# Shaping a minibinder for a PadR-like protein

The target is a transcriptional regulator PadR-like family protein from Roseobacteraceae.

Target sequence: MRISGRPLEILLFLSNFPQESFAGYSLSKSLGISSGTLYPLLVKLEEAGLLDSQWEDGDPQELGRPRRRYYKVNGQGIAALNEKMRSIHPQFEPVVTGDPVINSVLGAK

Starting binder: DDKKERKRLLKKLFKLYKKFQKLRKQFQKIISKNNNISDAFKDNLMDIYSEIINILVLLIDDEMDNEELEKAIKKLEIKIKEFEKEIEDYEKQ

Co-folded model of the target and the binder:
């Protein structure tokens, strides 16, 4: 899969919160990418081995809603992103692993 | 020439990116010590992320000429200066 455009936007966003998992609707809102565009891209990124997904734990009856699928960038995704960033400028630093406090404010919802 | 100008612009972008990463760390310290962080302050952080991401995507795709890059850098610089001022205001409290 080509790492450019919207796929690159998704990886860049997730790489700032590498220890955080995001529901698809949260990513849609945060990135300004429609669900119809976002979900196929998330599938392709996972199939390429650049992010992982996991269904929410718990019984839908206990949750009071359907289980949500959460997405998180993995080590291969961060490595691929960092290679792309260094192609722009050799001294661009690797993406810093996310701060737990920032993750709790921006992405742990 | 265009190559020389491109190199200068990328160097300036790199300096802004480094400055933003430093401000992120200061933001982290502020939110760890404060319960009353305004939504506007959080939104400013996310706006800067979005702008940086957009610039990087277009640069990686080779879809941004020097004029477009210079305009994007000026816009980013303004947002980062405003964010820096907010951080300084919070640190004085």
């Amino acid at each position: 899969m080509r790492i450019s455009g919207r796929p690159l936007e998704i990886l860049l966003f997730l790489s700032n919160f590498p220890q955080e998992s995001f529901a698809g609707y949260s990513l849609s809102k945060s990135l300004g990418i429609s669900s119809g565009t976002l979900y196929p891209l998330l599938v392709k990124l996972e199939e390429a081995g650049l992010l992982d997904s996991q269904w929410e734990d718990g019984d839908p009856q206990e949750l009071g809603r359907p289980r949500r699928r959460y997405y998180k960038v993995n080590g291969q995704g961060i490595a691929a992103l960092n290679e792309k960033m260094r192609s722009i400028h050799p001294q661009f630093e690797p993406v810093v692993t996310g701060d737990p406090v920032i993750n709790s404010v921006l992405g742990a919802k | 020439d265009d190559k020389k100008e491109r190199k200068r612009l990328l160097k300036k972008l790199f300096k802004l990116y480094k400055k933003f990463q430093k401000l992120r760390k200061q933001f982290q310290k502020i939110i760890s010590k404060n319960n009353n962080i305004s939504d506007a302050f959080k939104d400013n952080l996310m706006d800067i992320y979005s702008e940086i991401i957009n610039i990087l995507v277009l640069l990686i795709d080779d879809e941004m000429d020097n004029e477009e890059l210079e305009k994007a850098i000026k816009k980013l610089e303004i947002k980062i200066k405003e964010f820096e001022k907010e951080i300084e205001d919070y640190e004085k409290q």

Everything said here about structures and binding comes from computed predictions rather than measurements.

## The helical face, from Leu8 to Ile88

In the binder's second helix, Leu59 rests on target Ile88, and Ile60 on target Leu8, Lys84 and Ile88. Does the Leu59Thr + Ile60Trp mutant show enhanced predicted affinity over the starting design?

No, it is diminished, and the model cannot place the binder reliably. Threonine offers less hydrophobic surface and tryptophan may be too bulky, so either could be responsible.

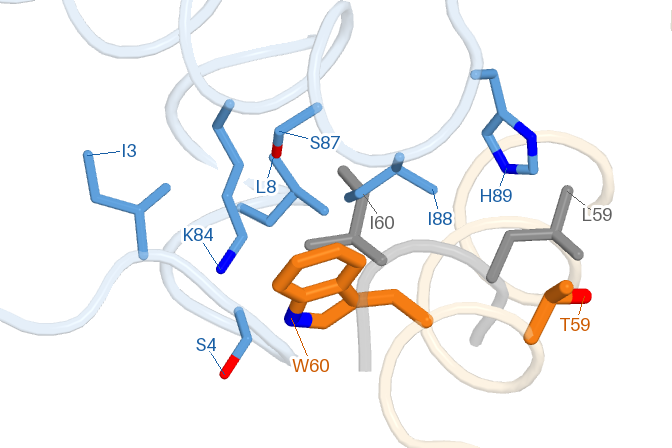
Leu59Thr + Ile60Trp near target Leu8, Lys84 and Ile88, with old side chains gray, new ones orange and target residues blue. Each close-up shows one of several predicted models, with close polar atoms joined by dashes; the description keeps to bonds found in a majority of the models.

Binder Ile31, in the first helix, touches target Val101, while Tyr49, in the second, touches target Asn16. True or false: does Ile31Lys + Tyr49Met weaken predicted binding?

False, it becomes much stronger, and this mutant is now the working design. Lys31 has no steady partner, but Met49 meets target Phe13, Asn16 and Phe17, and binder Arg24 gains a hydrogen bond to the Asn16 backbone. Methionine probably fits this aromatic patch better than tyrosine, though the mutations are not separated.

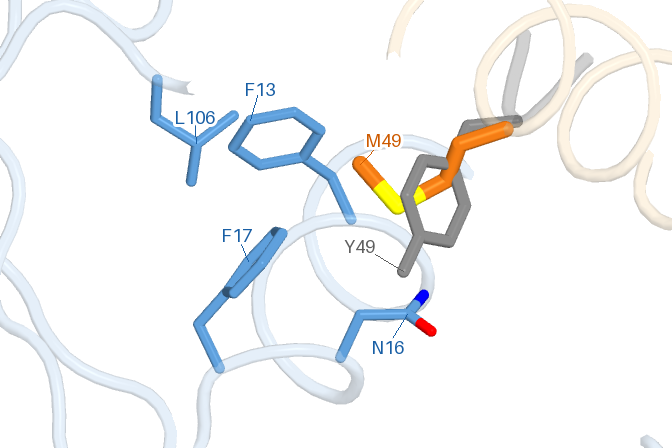
Tyr49Met beside target Phe13, Asn16 and Phe17.

Binder Leu10, in the first helix, leans on target Ile88, and Met49 holds the patch just described. Could you tell me whether Leu10Pro + Met49Arg improves predicted affinity?

No, affinity drops sharply, and no dependable pose emerges. Proline tends to break helices, and arginine brings charge to a largely nonpolar site. Both are plausible causes.

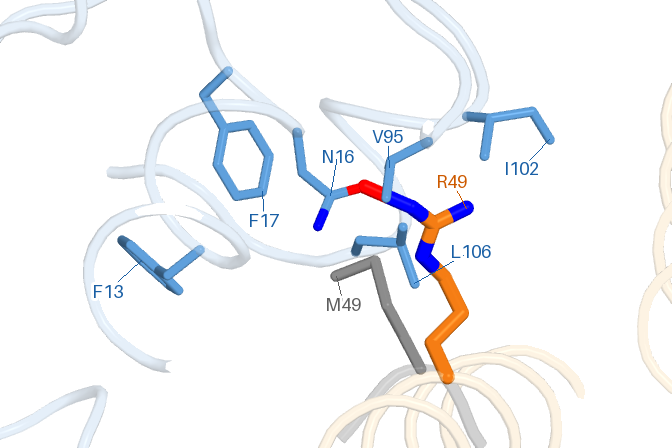
Met49Arg near target Phe13, Asn16 and Phe17.

Along the binder's first helix, Leu10 contacts target Ile88, Phe14 lies against target His89 and Phe92, and Gln21 grazes target Asn16. In the computational model, does Leu10Arg + Phe14Met + Gln21Asn tighten or loosen the complex?

It loosens it greatly. The binder shifts: Arg10 only brushes Ile88, Met14 keeps just Phe92, and Asn21 grazes target Glu93. Binder Leu56, Leu59 and Ile60 also lose contacts, suggesting that the two helices depend on each other for their seating.

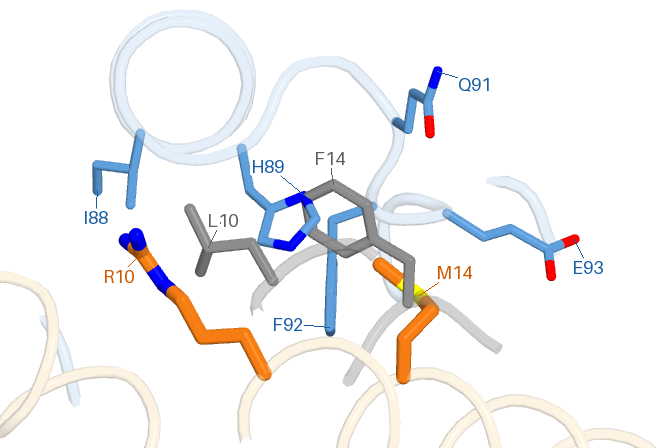
Leu10Arg + Phe14Met near target Ile88, His89 and Phe92.

Binder Lys31 has no regular partner, whereas Ile60 sits among target Leu8, Lys84 and Ile88. Can you tell whether Lys31Leu + Ile60Tyr compromises predicted binding?

Yes, severely, and the binder's placement becomes uncertain. As with tryptophan, a large ring at position 60 may crowd the site, although Leu31 cannot be ruled out.

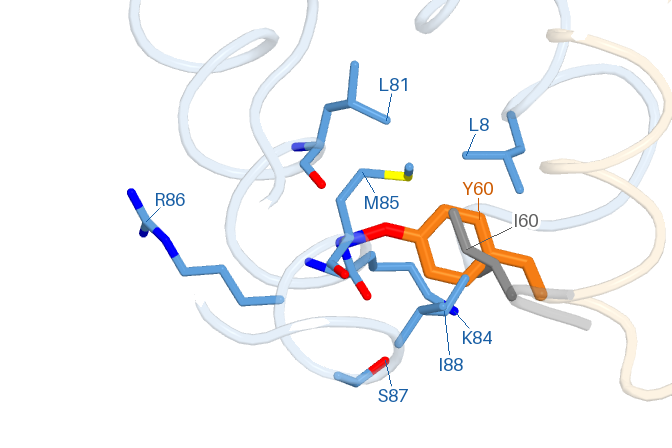
Ile60Tyr near target Leu8, Lys84 and Ile88.

## The patch around Phe13, Asn16 and Phe17

Binder Met49 touches target Phe13, Asn16 and Phe17. What happens to predicted binding if we go with Met49Leu?

It improves, and the mutant becomes the working design. Leu49 keeps the same partners. Binder Tyr17 gains a hydrogen bond to Asn16, while binder Asp61 loses one to the backbone of target Gly5. Leucine's branched, less flexible side chain may fill the space more snugly.

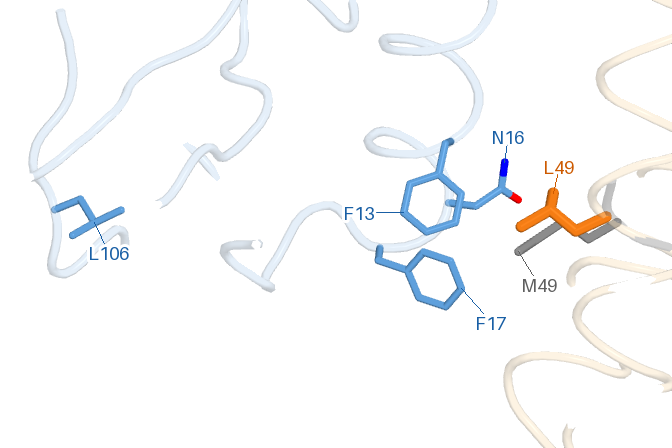
Met49Leu against target Phe13, Asn16 and Phe17.

Binder Leu49 now occupies that patch. Does Leu49Phe show enhanced predicted affinity over the working design?

No, it is greatly diminished. Phe49 reaches the same residues, and some contacts appear elsewhere, but binder Phe14 loses target Met85 and Ile88, and the bond from binder Tyr17 to Asn16 disappears. A ring here may be too large to let the first helix settle, which would fit the earlier result with tyrosine.

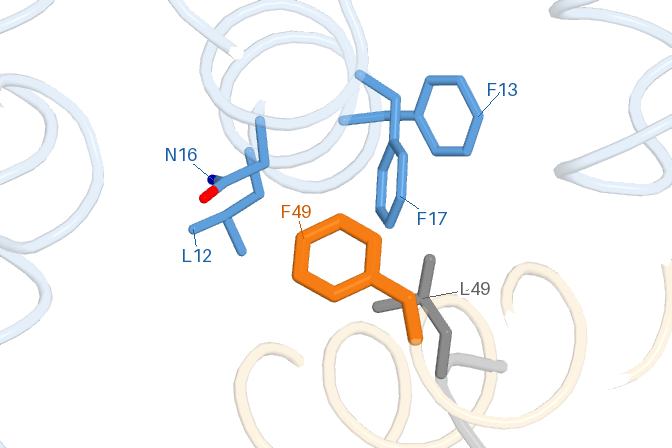
Leu49Phe beside target Leu12, Phe13, Asn16 and Phe17.

Binder Leu10 grazes target Ile88 and His89, and Lys18 forms a salt bridge with target Glu93. Binder Arg24 lies against target Asn16 and Phe17, hydrogen-bonding to the Asn16 backbone. True or false: does Leu10Arg + Lys18Met + Arg24Leu make a weaker binder in the model?

True. Arg10 rests on Ile88, but Met18 finds no lasting partner and Leu24 only skims target Ile102. New contacts with target Val95, Ser104 and Val105 apparently fail to make up for the lost polar links.

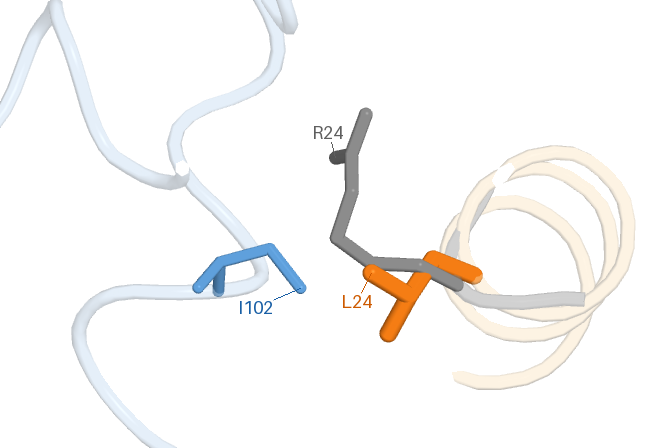
Arg24Leu near target Ile102, with the old binder laid onto the new pose.

## The Ile88 and His89 region

Binder Phe14 nestles among target Met85, Ile88, His89 and Phe92. Binder Ile60 touches target Leu8, Lys84, Met85 and Ile88, and Asp61 grazes target Ser4 and Gly5. Would you say that Phe14Trp + Ile60Met + Asp61Arg improves predicted affinity?

No, affinity falls steeply. The pose shifts, with Trp14 now against target Glu93 and Val95. Met60 loses Met85, and Arg61 barely reaches Gly5. Tryptophan may not fit where phenylalanine sat, but the other mutations could contribute.

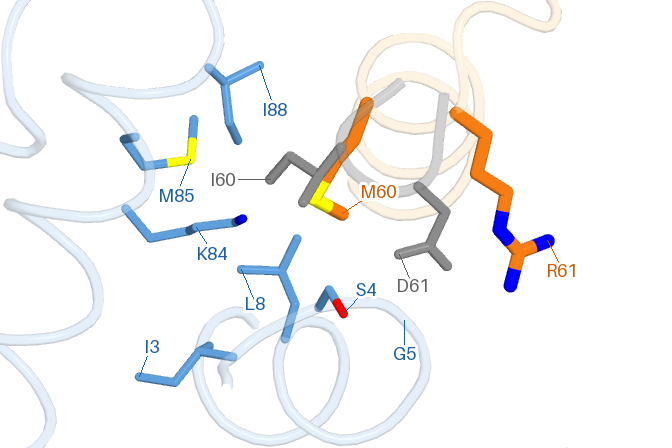
Ile60Met + Asp61Arg near target Gly5, Leu8, Lys84 and Ile88.

Binder Leu49 covers target Phe13, Asn16 and Phe17, while Ile60 spans target Leu8, Lys84, Met85 and Ile88. In the model, does Leu49Lys + Ile60Val tighten or loosen the complex?

It loosens it greatly, leaving no trustworthy pose. Lysine puts charge against aromatic rings and valine shortens a hydrophobic contact, so both sites may suffer.

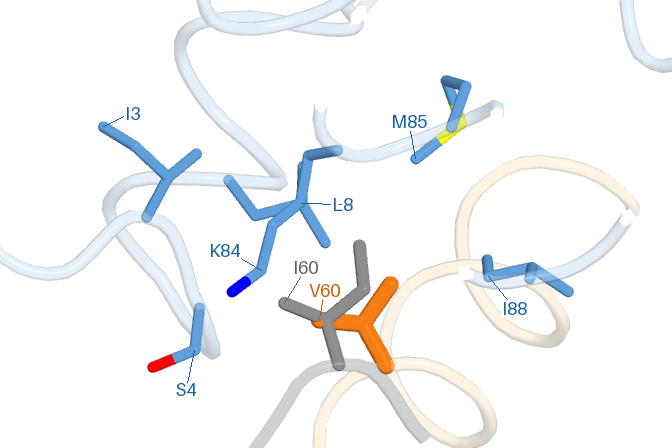
Ile60Val near target Leu8, Lys84, Met85 and Ile88.

Binder Lys11 only brushes target His89. Can you tell whether Lys11Asp compromises predicted binding?

Yes, it does. Asp11 makes a hydrogen bond to His89, but the binder shifts: Phe14 leaves target Met85 and Ile88, and Tyr17 loses its bond to target Asn16. The new bond seems to come at the cost of more valuable packing.

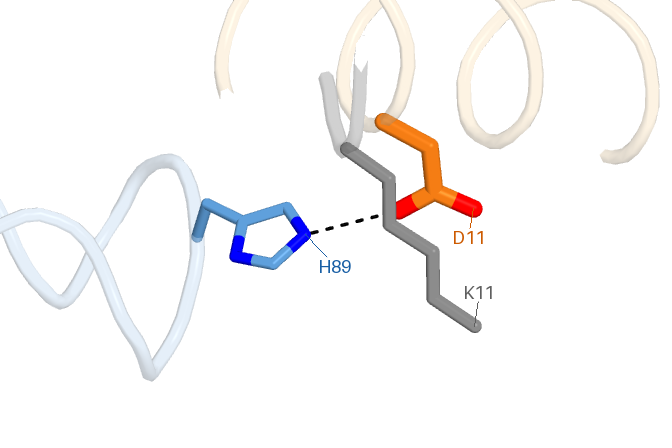
Lys11Asp beside target His89.

## The Val105 loop and the binder's periphery

Binder Lys7 has no steady partner, Leu10 grazes target Ile88 and His89, and Met46, in the second helix, touches target Phe13. What happens to predicted binding with Lys7Gln + Leu10Ile + Met46Phe?

It improves, and all three mutations enter the working design. Gln7 stays unengaged, Ile10 settles on His89, and Phe46 reaches target Phe13, Phe17, Val105 and Leu106. A ring bridging the aromatic patch and the loop is an appealing explanation, though no mutant isolates it.

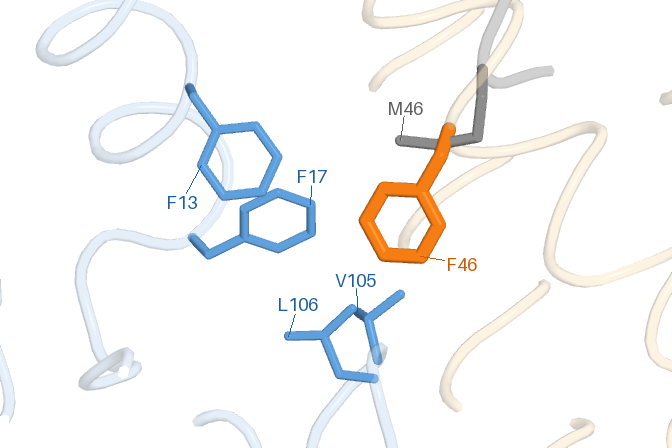
Met46Phe among target Phe13, Phe17, Val105 and Leu106.

Glu77, in the binder's third helix, makes no steady contact with the target. Does Glu77Asp show enhanced predicted affinity?

No, it is comparable, so the working design stands. Asp77 keeps the same charge and likewise stays clear of the target.

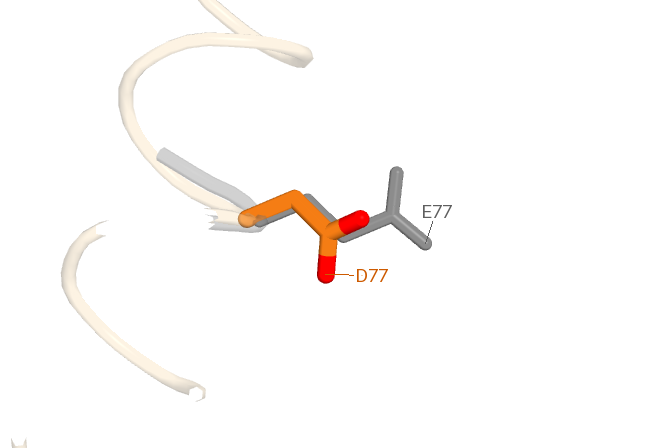
Glu77Asp, with no target residue close enough to be drawn.

Lys42 and Ile48, in the binder's second helix, also lack regular partners. True or false: does Lys42Ile + Ile48Leu weaken predicted binding?

False, it barely shifts, and neither mutation is kept. The new side chains do not engage the target, and the small rearrangements elsewhere seem to balance out.

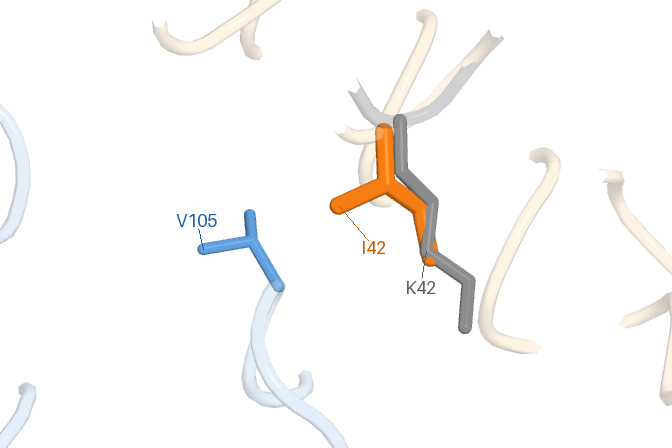
Lys42Ile near target Val105.

Binder Leu49 still touches target Phe13, Asn16 and Phe17, now with Phe46 beside it. Could you tell me whether Leu49Met improves predicted affinity in this setting?

No, affinity drops. The pose moves, Met49 loses Phe13, and binder Phe46 loses both Phe13 and target Leu106. Leucine again outperforms methionine, perhaps because it also holds the neighboring ring in place.

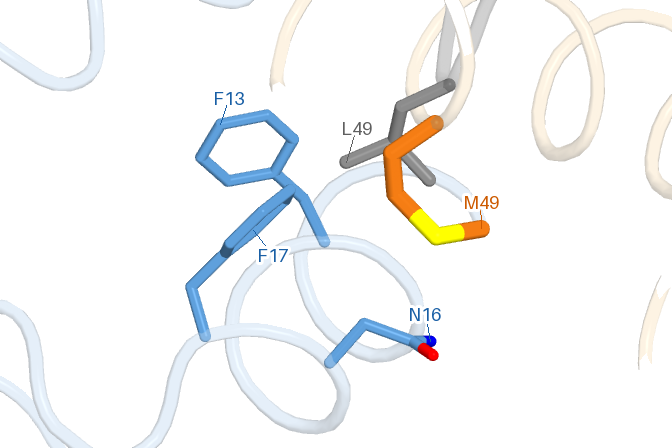
Leu49Met beside target Phe13, Asn16 and Phe17.

In the binder's first helix, Gln28 rests on target Val105 and Ser32 grazes target Asn103. Asp89, in its third helix, has no steady partner. In the model, does Gln28Ile + Ser32Leu + Asp89Glu tighten or loosen the complex?

Neither; it is about unchanged, and the working design stays. Ile28 meets target Pro100 and Val105, Leu32 skims both, and Glu89 remains unengaged. Binder Arg24 gains a salt bridge to target Asp99, while Ile60 loses target Met85. The added contacts bring no clear net benefit.

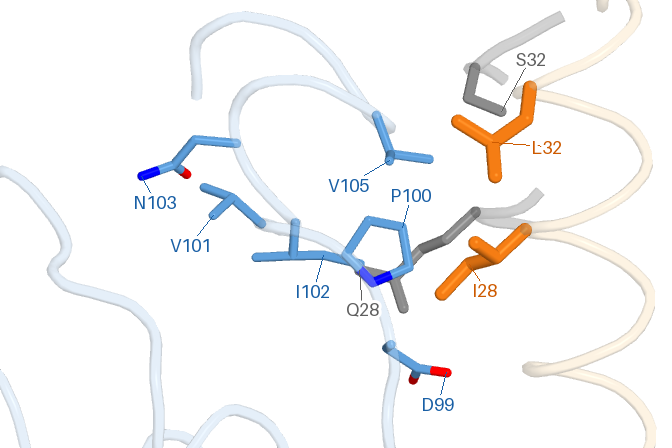
Gln28Ile + Ser32Leu near target Pro100, Asn103 and Val105.

## What this target wants from a binder

The best design is the one reached with Lys7Gln + Leu10Ile + Met46Phe, which also carries Ile31Lys and Tyr49Leu relative to the start. It is predicted to bind far better than the starting design, with a confidently modelled interface.

Final binder: DDKKERQRLIKKLFKLYKKFQKLRKQFQKIKSKNNNISDAFKDNLFDILSEIINILVLLIDDEMDNEELEKAIKKLEIKIKEFEKEIEDYEKQ

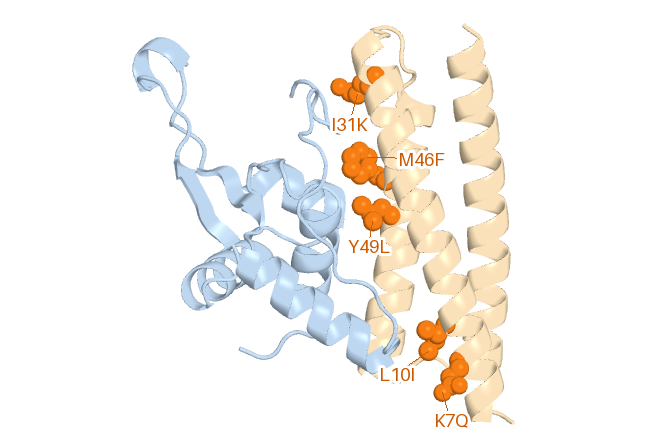
The whole final complex, with the target pale blue, the binder pale orange and side chains that differ from the start as orange spheres.

The predictions favor a closely fitted hydrophobic face on the binder's second helix. The clearest preference is at position 49, where leucine beats methionine and phenylalanine against target Phe13, Asn16 and Phe17. Beside it, Phe46 links that patch to target Val105 and Leu106. Binder Ile53, Leu56, Val57, Leu59 and Ile60 extend the face across target Leu12, Leu8, Met85 and Ile88.

On the first helix, the favored design has Ile10 against target His89 and Phe14 among target Met85, Ile88, His89 and Phe92. Binder Tyr17 and Arg24 hydrogen-bond to target Asn16, and Lys31 to the backbone of target Ser104.

The models argue against a ring at binder position 49 and aspartate at 11. Charge at 49, proline or arginine at 10, replacements for Phe14 or Ile60, and removal of Lys18 and Arg24 also fare poorly, though only in combined mutants. Peripheral changes make little predicted difference, and a new contact is best avoided if it pulls the hydrophobic face out of position.